An arginine just beyond the end of an exposed strand gives this site its character: it belongs to a cluster of positive side chains, while a glutamate on a nearby helix offers the opposite charge. The target is RsmD, the 16S rRNA (guanine(966)-N(2))-methyltransferase, and the binder is a 64-residue minibinder. Nothing here was measured in the laboratory: structures, contacts and outcomes are all computed.

Target sequence: MRVVAGSAKGRRLAAPAGRATRPTGDRVREATFNALGSLGVVQDAEVLDAFAGSGALGIEALSRGARHATFVDRDPKAISVVQGNVETIGFGDAATILRREVARFLADELRRFDLAFLDPPYATTDEEWSALLAAVDATTLVLEANRDIDLPEGLSLRRRGRYGDTVVTIAGREPR

Starting binder sequence: MKIRFRNGTLEVKDDDDDQDLEIKMFRDKDGKRKIKLIIFNKDGKKLLEETLDRDENGDIEVID

Backbone model:
């Protein structure tokens, strides 16, 4: 897989060993970030890449002008891959990398993000999705799933795209 | 948790416990590239805090 656009365009990204990789990931990422770009939410953003995997989402955001990205994954293989990718590309000064369970991270995190990517495992249940959406504090959310994810009160749909079996939902936090 | 570091790349492995890890890469005031590692137990207590030079090679093992 490769960085699609921005300052690191064309740079190769490693994927975690023994973890399922989606063959269309570069196209989905391109479509997602084209939508985020038209919404104007990437430049200077404080980004969360939850369930980071290879870190491709957070790294793409940094390449396109995000200010900082926090990468969270419980899998030590994913953390090794994220660290290697961030280091090789040269985004270290703009990255914090956490080996931690996402639910625990969100329960303890007091900071509001500008942009959060939620790409949990395929098997994530509706109840687990609801808990994640209740716990994350971000102005714009990007949900990657294999189905439509119901948005709770307080979140409004901005975009939904379908790319093979992948459904990307972009939601915004409503004013209180 | 076991961490091998070679020329700025970290390999984190053999970890099936509740230990958490924080990694930050930065430049110090002299422009030298550093890697900061903090390992926590499940209760949030720091078990280890290390700052490495990017070019350093070695291994770290933290046992509960």
């Amino acid at each position: 897989m490769r960085v699609v656009a921005g300052s690191a365009k064309g740079r190769r990204l490693a994927a975690p060993a023994g973890r399922a990789t989606r063959p269309t990931g570069d196209r989905v990422r391109e479509a997602t970030f084209n939508a985020l770009g038209s919404l104007g939410v990437v430049q200077d953003a404080e980004v969360l890449d939850a369930f980071a995997g290879s870190g491709a989402l957070g790294i793409e955001a940094l390449s396109r002008g995000a200010r900082h990205a926090t990468f969270v994954d419980r899998d030590p293989k994913a953390i090794s891959v994220v660290q290697g990718n961030v280091e090789t590309i040269g985004f270290g000064d703009a990255a914090t990398i956490l080996r931690r369970e996402v639910a625990r991270f969100l329960a303890d995190e007091l900071r509001r993000f500008d942009l959060a990517f939620l790409d949990p495992p395929y098997a994530t249940t509706d109840e687990e999705w609801s808990a994640l959406l209740a716990a994350v504090d971000a102005t714009t959310l990007v949900l990657e799933a294999n189905r439509d994810i119901d948005l709770p009160e307080g979140l409004s749909l901005r975009r939904r795209g379908r790319y093979g079996d992948t459904v990307v939902t972009i939601a915004g936090r409503e004013p209180r | 948790m076991k961490i091998r570091f070679r020329n700025g790349t970290l390999e984190v492995k053999d970890d099936d416990d509740d230990q958490d890890l924080e990694i930050k890469m930065f430049r110090d005031k002299d422009g030298k590239r550093k890697i900061k590692l903090i390992i926590f137990n499940k209760d949030g207590k720091k078990l280890l805090e290390e700052t490495l030079d990017r070019d350093e090679n070695g291994d770290i093992e933290v046992i509960d």

The arginine is target Arg100, with Arg99 and Arg104 close by. The target strand running from Ala95 to Arg99 pairs with binder strand 3, where Leu21 and Ile23 make backbone hydrogen bonds to Arg99 and Ile97. Beside the strand, helical residues Gln83, Val86 and Glu87 form a second surface, and Pro76 and Ser80 lie near binder Val12. Binder Asp20 faces the arginines; binder Arg33 and Arg54 face Glu87. Each step below changed the reference, meaning the best design so far, which at first was the starting binder.

## Step 1: Arg33Leu and Arg54Ile

Arg33Leu, on binder strand 4, and Arg54Ile, in a loop, were made together, and the pair was disfavored by the calculation. Both arginines had formed salt bridges with target Glu87. Leu33 only grazed that glutamate, and Ile54 still lay against it but without a charge interaction. The likely reason is that greasy side chains cannot answer an acid's charge. The two effects cannot be separated, and the reference was kept.

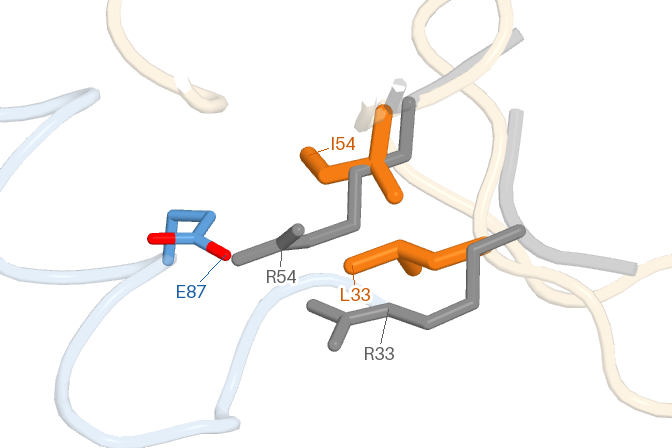
Close-up of Arg54Ile and Arg33Leu near target Glu87, with the old side chains in gray, the new ones in orange and the target's residues in blue. The close-ups each come from a single predicted structure, whose polar contacts are dashed; the description keeps to bonds found in a majority of the models.

## Step 2: Asp15Trp and Arg33Tyr

This step joined Asp15Trp, in the loop after binder strand 2, to Arg33Tyr on strand 4. The calculation strongly disfavored the combination, so the reference did not change. Asp15 had rested against target Pro76, and Arg33 had bridged to Glu87. With both mutations the complex could not be placed reliably, so no new contacts can be read. Loss of the positive charge opposite Glu87 may have contributed, but the share owed to the tryptophan is unknown.

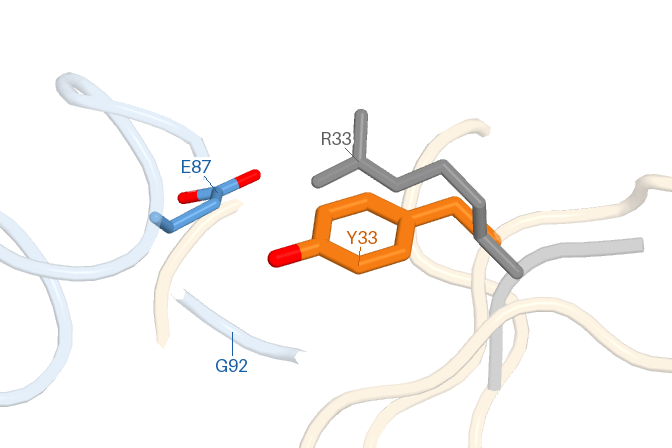
Close-up of Arg33Tyr, with target Glu87 and Gly92 drawn.

## Step 3: Met25Ile and Arg54Lys

Met25Ile on binder strand 3 and Arg54Lys in the loop were tested as a pair; the result was disfavored by the calculation, and the reference stood. Met25 had reached across target Gln83, Val86, Glu87 and Gly92, whereas Ile25 touched only Gly92. Lys54 kept the positive charge of arginine yet barely met Glu87. The shorter reach of both new side chains is a plausible cause, though neither mutation was tested alone.

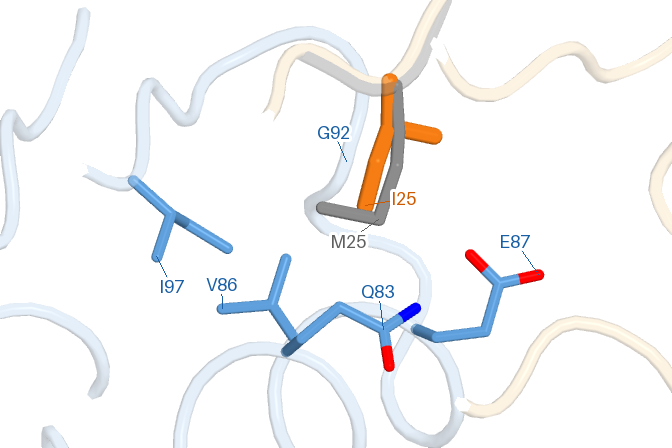
Close-up of Met25Ile, with target Gln83, Val86, Glu87, Gly92 and Ile97 drawn.

## Step 4: Asp20Gln and Arg33His

Asp20Gln, on binder strand 3, came with Arg33His on strand 4. Again the pair was disfavored by the calculation and was not carried forward. Asp20 had made salt bridges with target Arg100 and Arg104; Gln20 kept a hydrogen bond to Arg100 but, being neutral, could form no salt bridge. His33 likewise exchanged its salt bridge with Glu87 for a hydrogen bond. Contacts to Gln83 also moved, from binder Gly8 and Leu10 to Asp59 and Ile60. Weaker charge pairing probably mattered, but the shift clouds the picture.

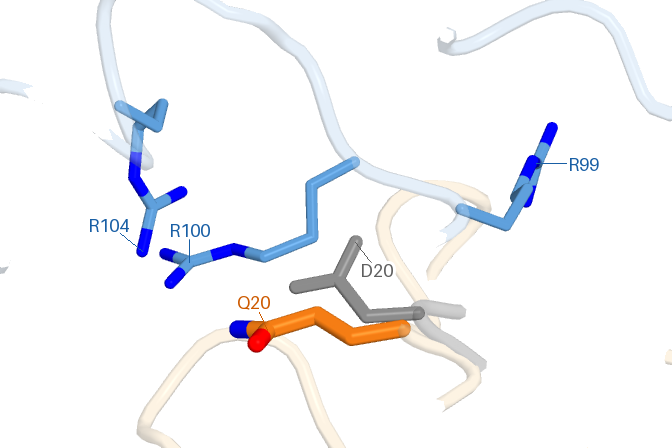
Close-up of Asp20Gln, with target Arg99, Arg100 and Arg104 drawn.

## Step 5: Ile63Glu

Ile63Glu altered a loop residue near the binder's C-terminus, and it was favored by the calculation, becoming the new reference. Neither the isoleucine nor the glutamate had a steady contact with the target. The modelled contacts therefore do not explain the gain. It tells us that a residue away from the interface can affect the prediction, not that Glu63 itself grips the target.

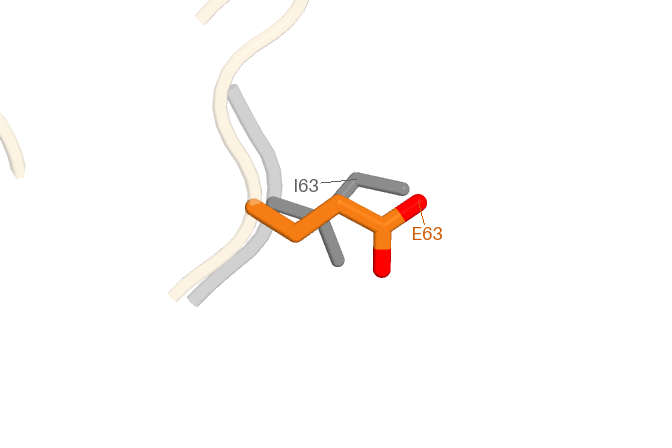
Close-up of Ile63Glu, where no target residue is close enough to be drawn.

## Step 6: Phe26Tyr and Ile60Val

Phe26Tyr, on binder strand 3, and Ile60Val, on strand 6, were introduced together into the Glu63 design. They were disfavored by the calculation, and the Glu63 design remained the reference. Residue 26 only skimmed target Asp93 before and after, and residue 60 had no steady target contact in either form. The losses lay elsewhere: binder Ile23 no longer rested against Gln83, nor Met25 against Glu87. Less nonpolar contact with the helix may account for the result, but the model does not show which mutation caused it.

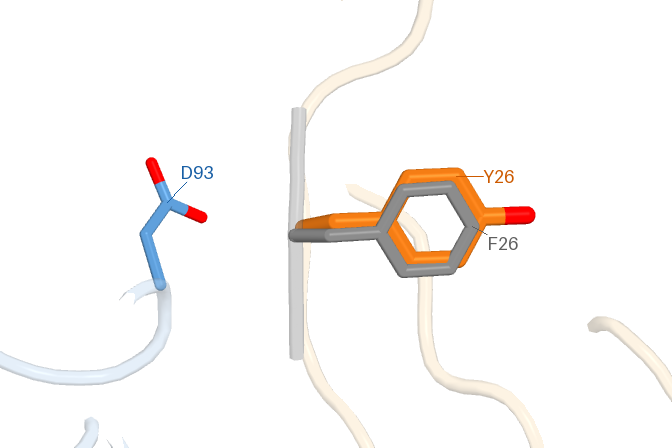
Close-up of Phe26Tyr, with target Asp93 drawn.

## Step 7: Leu10Val and Asp17Lys

Here Leu10Val, on binder strand 2, was combined with Asp17Lys, in the acidic loop before strand 3. The outcome was disfavored by the calculation, and the reference was retained. Val10 still lay against target Gln83 and added a backbone hydrogen bond to Ser80. Residue 17 barely reached Arg99 in either form, but lysine placed a positive charge near a positive residue. The salt bridge to Arg99 passed from binder Asp14 to Asp15. Repulsion from Lys17 is a reasonable suspicion, not an isolated effect.

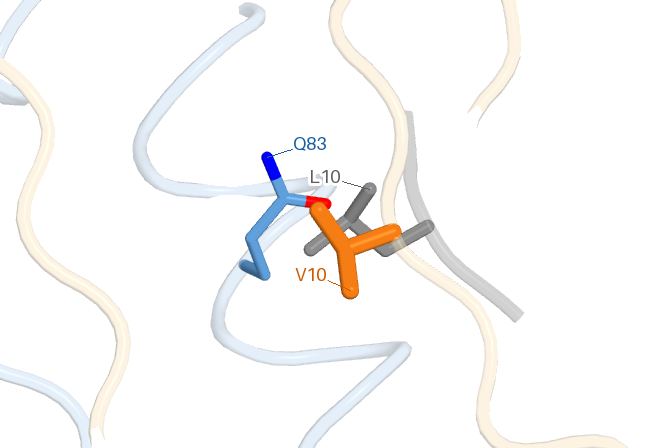
Close-up of Leu10Val, with target Gln83 drawn.

## Step 8: Asp59Ile and Asp64Asn

Asp59Ile, on binder strand 6, and Asp64Asn, at the C-terminus, were favored by the calculation as a pair, and both were carried forward. None of the old or new side chains had a steady target contact. Elsewhere, binder Asp17 gained a salt bridge with target Arg74. That added charge pair may have helped, but how two distant mutations would produce it is not apparent from the contacts.

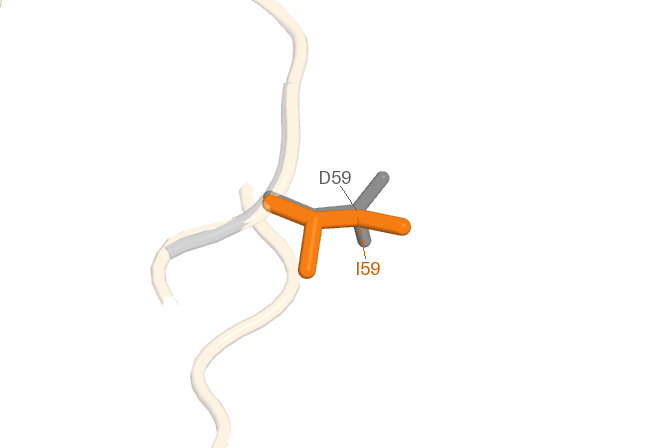
Close-up of Asp59Ile, where no target residue is close enough to be drawn.

## Step 9: Ile23Glu

Ile23Glu placed an acid in the middle of binder strand 3. The calculation strongly disfavored it, and the reference was unchanged. Ile23 had lain against target Gln83 and Ile97 while its backbone paired with Ile97. With Glu23, no trustworthy placement of the complex emerged. A charged side chain is a poor replacement for a nonpolar one beside Ile97, which probably explains the failure in the model.

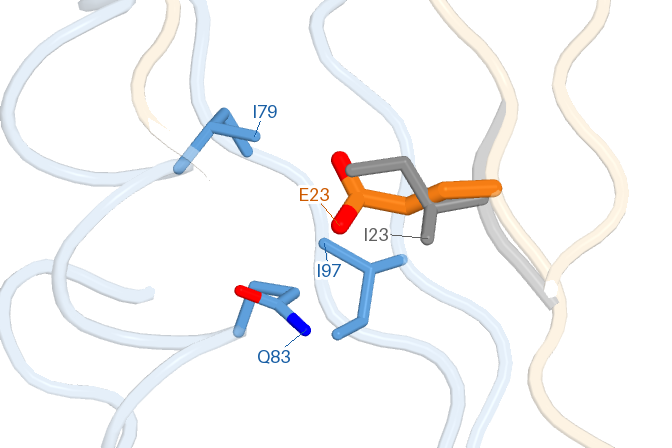
Close-up of Ile23Glu, laid onto the earlier design's pose, with target Ile79, Gln83 and Ile97 drawn.

## Step 10: Glu22Asp and Leu48Lys

Glu22Asp, on binder strand 3, was paired with Leu48Lys, on strand 5. Together they were favored by the calculation and became part of the reference. Glu22 had rested against target Leu98; Asp22 did the same and added a salt bridge with Arg100. Residue 48 had no steady target contact in either form. Met25 also met Ile97, and Arg27 formed a salt bridge with Asp93. The extra charge pairing may have contributed, but the pair was not split.

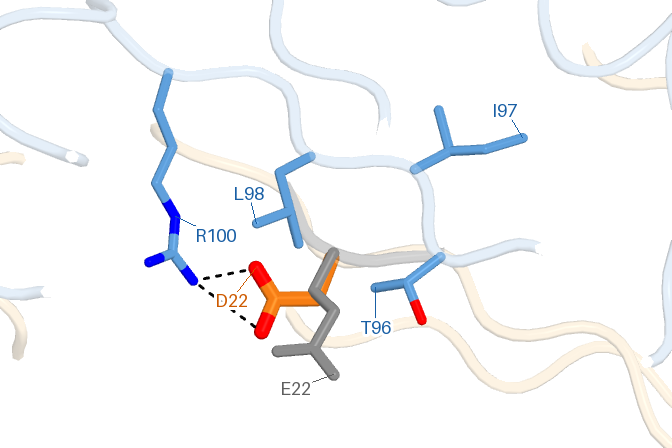
Close-up of Glu22Asp, with target Thr96, Ile97, Leu98 and Arg100 drawn.

## Step 11: Asp22Leu

Asp22Leu replaced the new strand 3 aspartate with a nonpolar residue. It was neither favored nor disfavored by the calculation, coming out about level, so Asp22 stayed in the reference. Leu22 kept the contact with target Leu98 but lost the salt bridge with Arg100; the Arg27 bridge to Asp93 disappeared too. Nonpolar contact with Leu98 may offset the lost charge pairing, which suggests that the acid is not essential here.

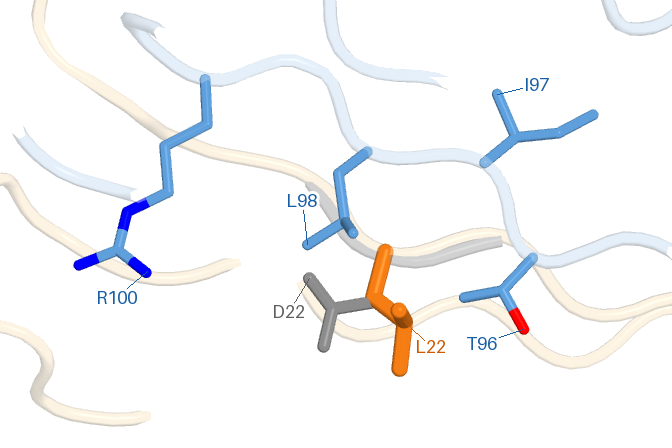
Close-up of Asp22Leu, with target Thr96, Ile97, Leu98 and Arg100 drawn.

## Step 12: Leu21Phe

With Leu21Phe, a larger aromatic side chain entered binder strand 3, and the change was strongly disfavored by the calculation. The reference kept Leu21. Phe21 preserved the backbone pairing with target Arg99 and even gained contacts with Ile79, Arg99 and Arg100. Yet Asp14 lost its salt bridge with Arg99, and Asp17 lost its bridge with Arg74. The ring's bulk may have disturbed the neighboring acidic loop, so more local contact did not mean a better prediction.

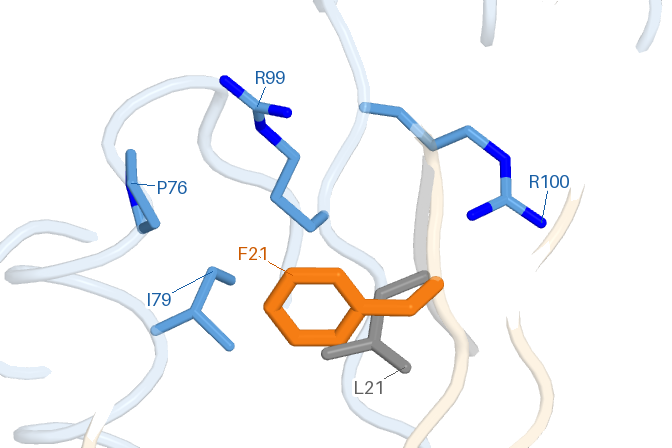
Close-up of Leu21Phe, with target Pro76, Ile79, Arg99 and Arg100 drawn.

## Step 13: Asp14Thr and Lys24Glu

Asp14Thr, in the acidic loop, and Lys24Glu, on binder strand 3, formed the next pair. It was disfavored by the calculation, leaving the reference as before. Asp14 had bridged to target Arg99, while neutral Thr14 touched Pro76 instead. Lys24 had hydrogen-bonded to Thr96 and rested against it; Glu24 made only slight contact. Loss of the charge pair with Arg99 is a likely factor, but the contribution of Lys24Glu cannot be separated.

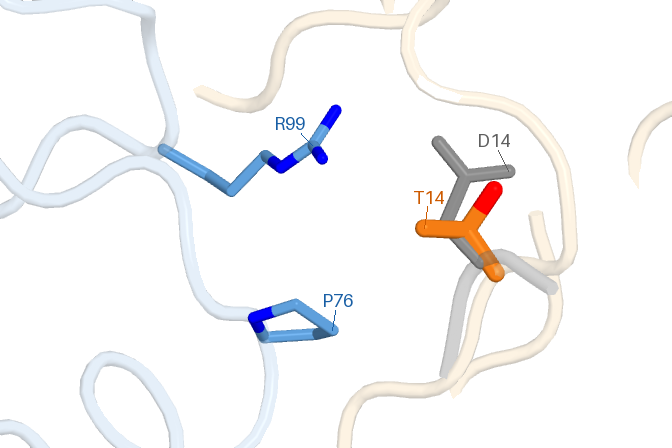
Close-up of Asp14Thr, with target Pro76 and Arg99 drawn.

## Step 14: Val12Pro and Asp14Glu

Val12Pro, on binder strand 2, joined Asp14Glu in the following loop. The calculation strongly disfavored this pair, and neither mutation was kept. Val12 had touched target Pro76 and made a backbone hydrogen bond to Ser80. Pro12 touched Pro76, Lys77 and Ser80 but lost that bond, as expected for a residue whose backbone has no N–H to donate. Glu14 kept the negative charge but had no steady target contact, so charge alone did not preserve the Arg99 bridge.

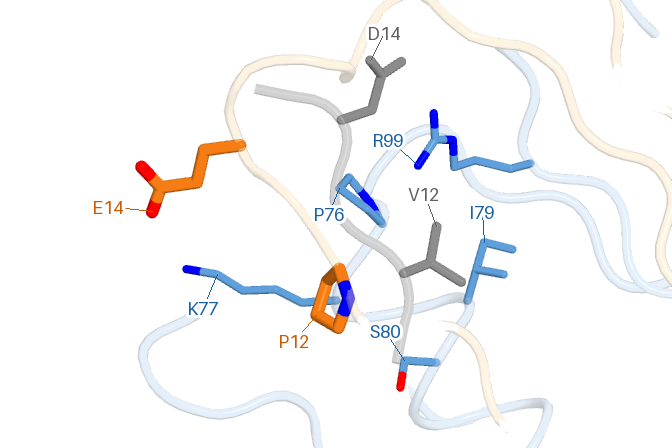
Close-up of Val12Pro and Asp14Glu, with target Pro76, Lys77, Ile79, Ser80 and Arg99 drawn.

## Step 15: Ile59Asn and Ile60Val

Ile59Asn and Ile60Val changed neighboring residues on binder strand 6. Together they were strongly disfavored by the calculation, and the reference retained both isoleucines. Neither position had a steady target contact before or after. Farther away, Asp17 lost its salt bridge with target Arg74, and Ile23 its contact with Gln83. Reduced nonpolar character on this strand may have unsettled the binder, but the contacts do not establish that.

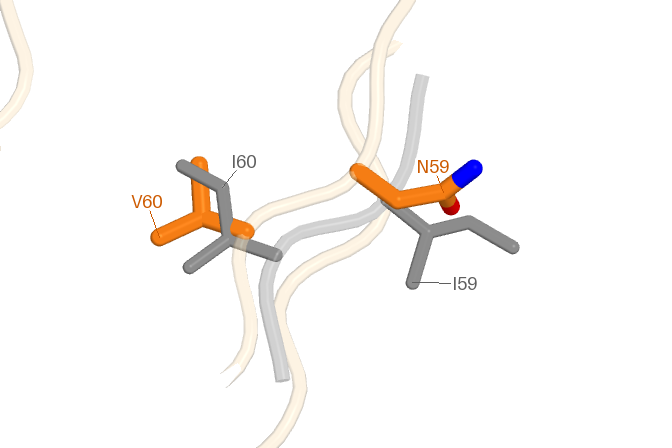
Close-up of Ile59Asn and Ile60Val, where no target residue is close enough to be drawn.

## Step 16: Lys42Arg

Lys42Arg exchanged one positive loop residue for another. The calculation showed no clear preference, and Lys42 remained in the reference. Lys42 sat near target Arg104, a pairing of like charges; Arg42 was near both Arg99 and Arg104. Keeping the same charge probably explains why so little changed, even though Arg27 lost its bridge to Asp93 and Met25 its contact with Ile97.

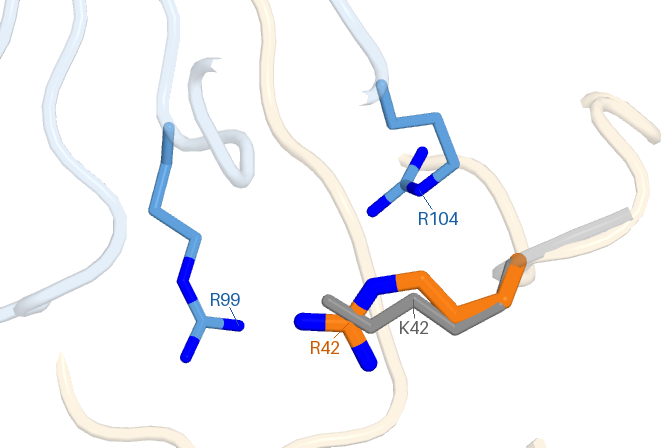
Close-up of Lys42Arg, with target Arg99 and Arg104 drawn.

## Step 17: Val12Asn

Val12Asn put a polar side chain on binder strand 2 and was strongly disfavored by the calculation, so Val12 was kept. Asn12 still touched target Pro76, but the backbone hydrogen bond to Ser80 was gone. So were the Asp14 bridge to Arg99 and the Asp17 bridge to Arg74. A polar side chain probably suits this spot beside Pro76 less well than valine.

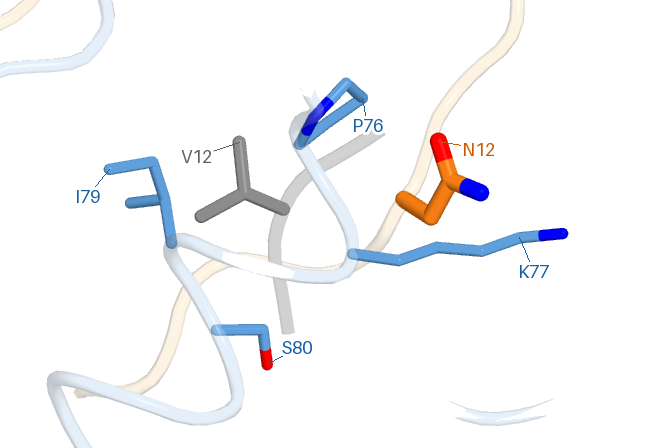
Close-up of Val12Asn, with target Pro76, Lys77, Ile79 and Ser80 drawn.

## The resulting design

The best design overall was the one reached at step 10. It carries Glu22Asp, Leu48Lys, Asp59Ile, Ile63Glu and Asp64Asn, and the calculation strongly favored it over the starting binder.

Final binder sequence: MKIRFRNGTLEVKDDDDDQDLDIKMFRDKDGKRKIKLIIFNKDGKKLKEETLDRDENGIIEVEN

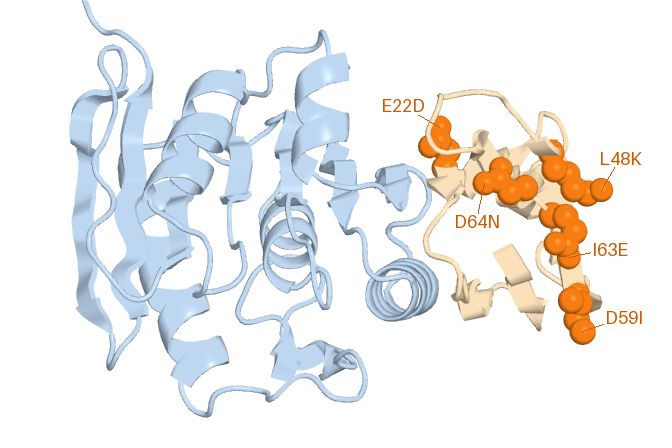
The whole final complex, with the target in pale blue, the binder in pale orange and the side chains that differ from the start as orange spheres.

## What this target wants from a binder

The predictions favor a binder strand paired with the target's 95–99 strand. Leucine at position 21 and isoleucine at 23 serve it best among the residues tried; avoid a bulky aromatic at 21 and an acid at 23. Valine at 12 is preferred beside Pro76 and Ser80, with asparagine clearly disfavored and proline disfavored alongside another mutation.

Acids at 14, 17 and 20 suit the target's arginines. Their replacements were tested only in pairs, so their individual weights are uncertain, and the poor result with Glu14 hints that side-chain length matters as well as charge. Position 22 is more tolerant, accepting aspartate or leucine about equally.

Opposite Glu87, arginine at 33 and 54 is the safest choice, since every substitute tried there came with a worse prediction, though always in company. Long, flexible methionine at 25 looks useful against the helix, with the same caution. Lysine and arginine are nearly interchangeable at 42.

Finally, residues outside the interface deserve attention. Glutamate at 63 was favored on its own, and isoleucine at 59 fared well within a pair, but the contacts explain neither.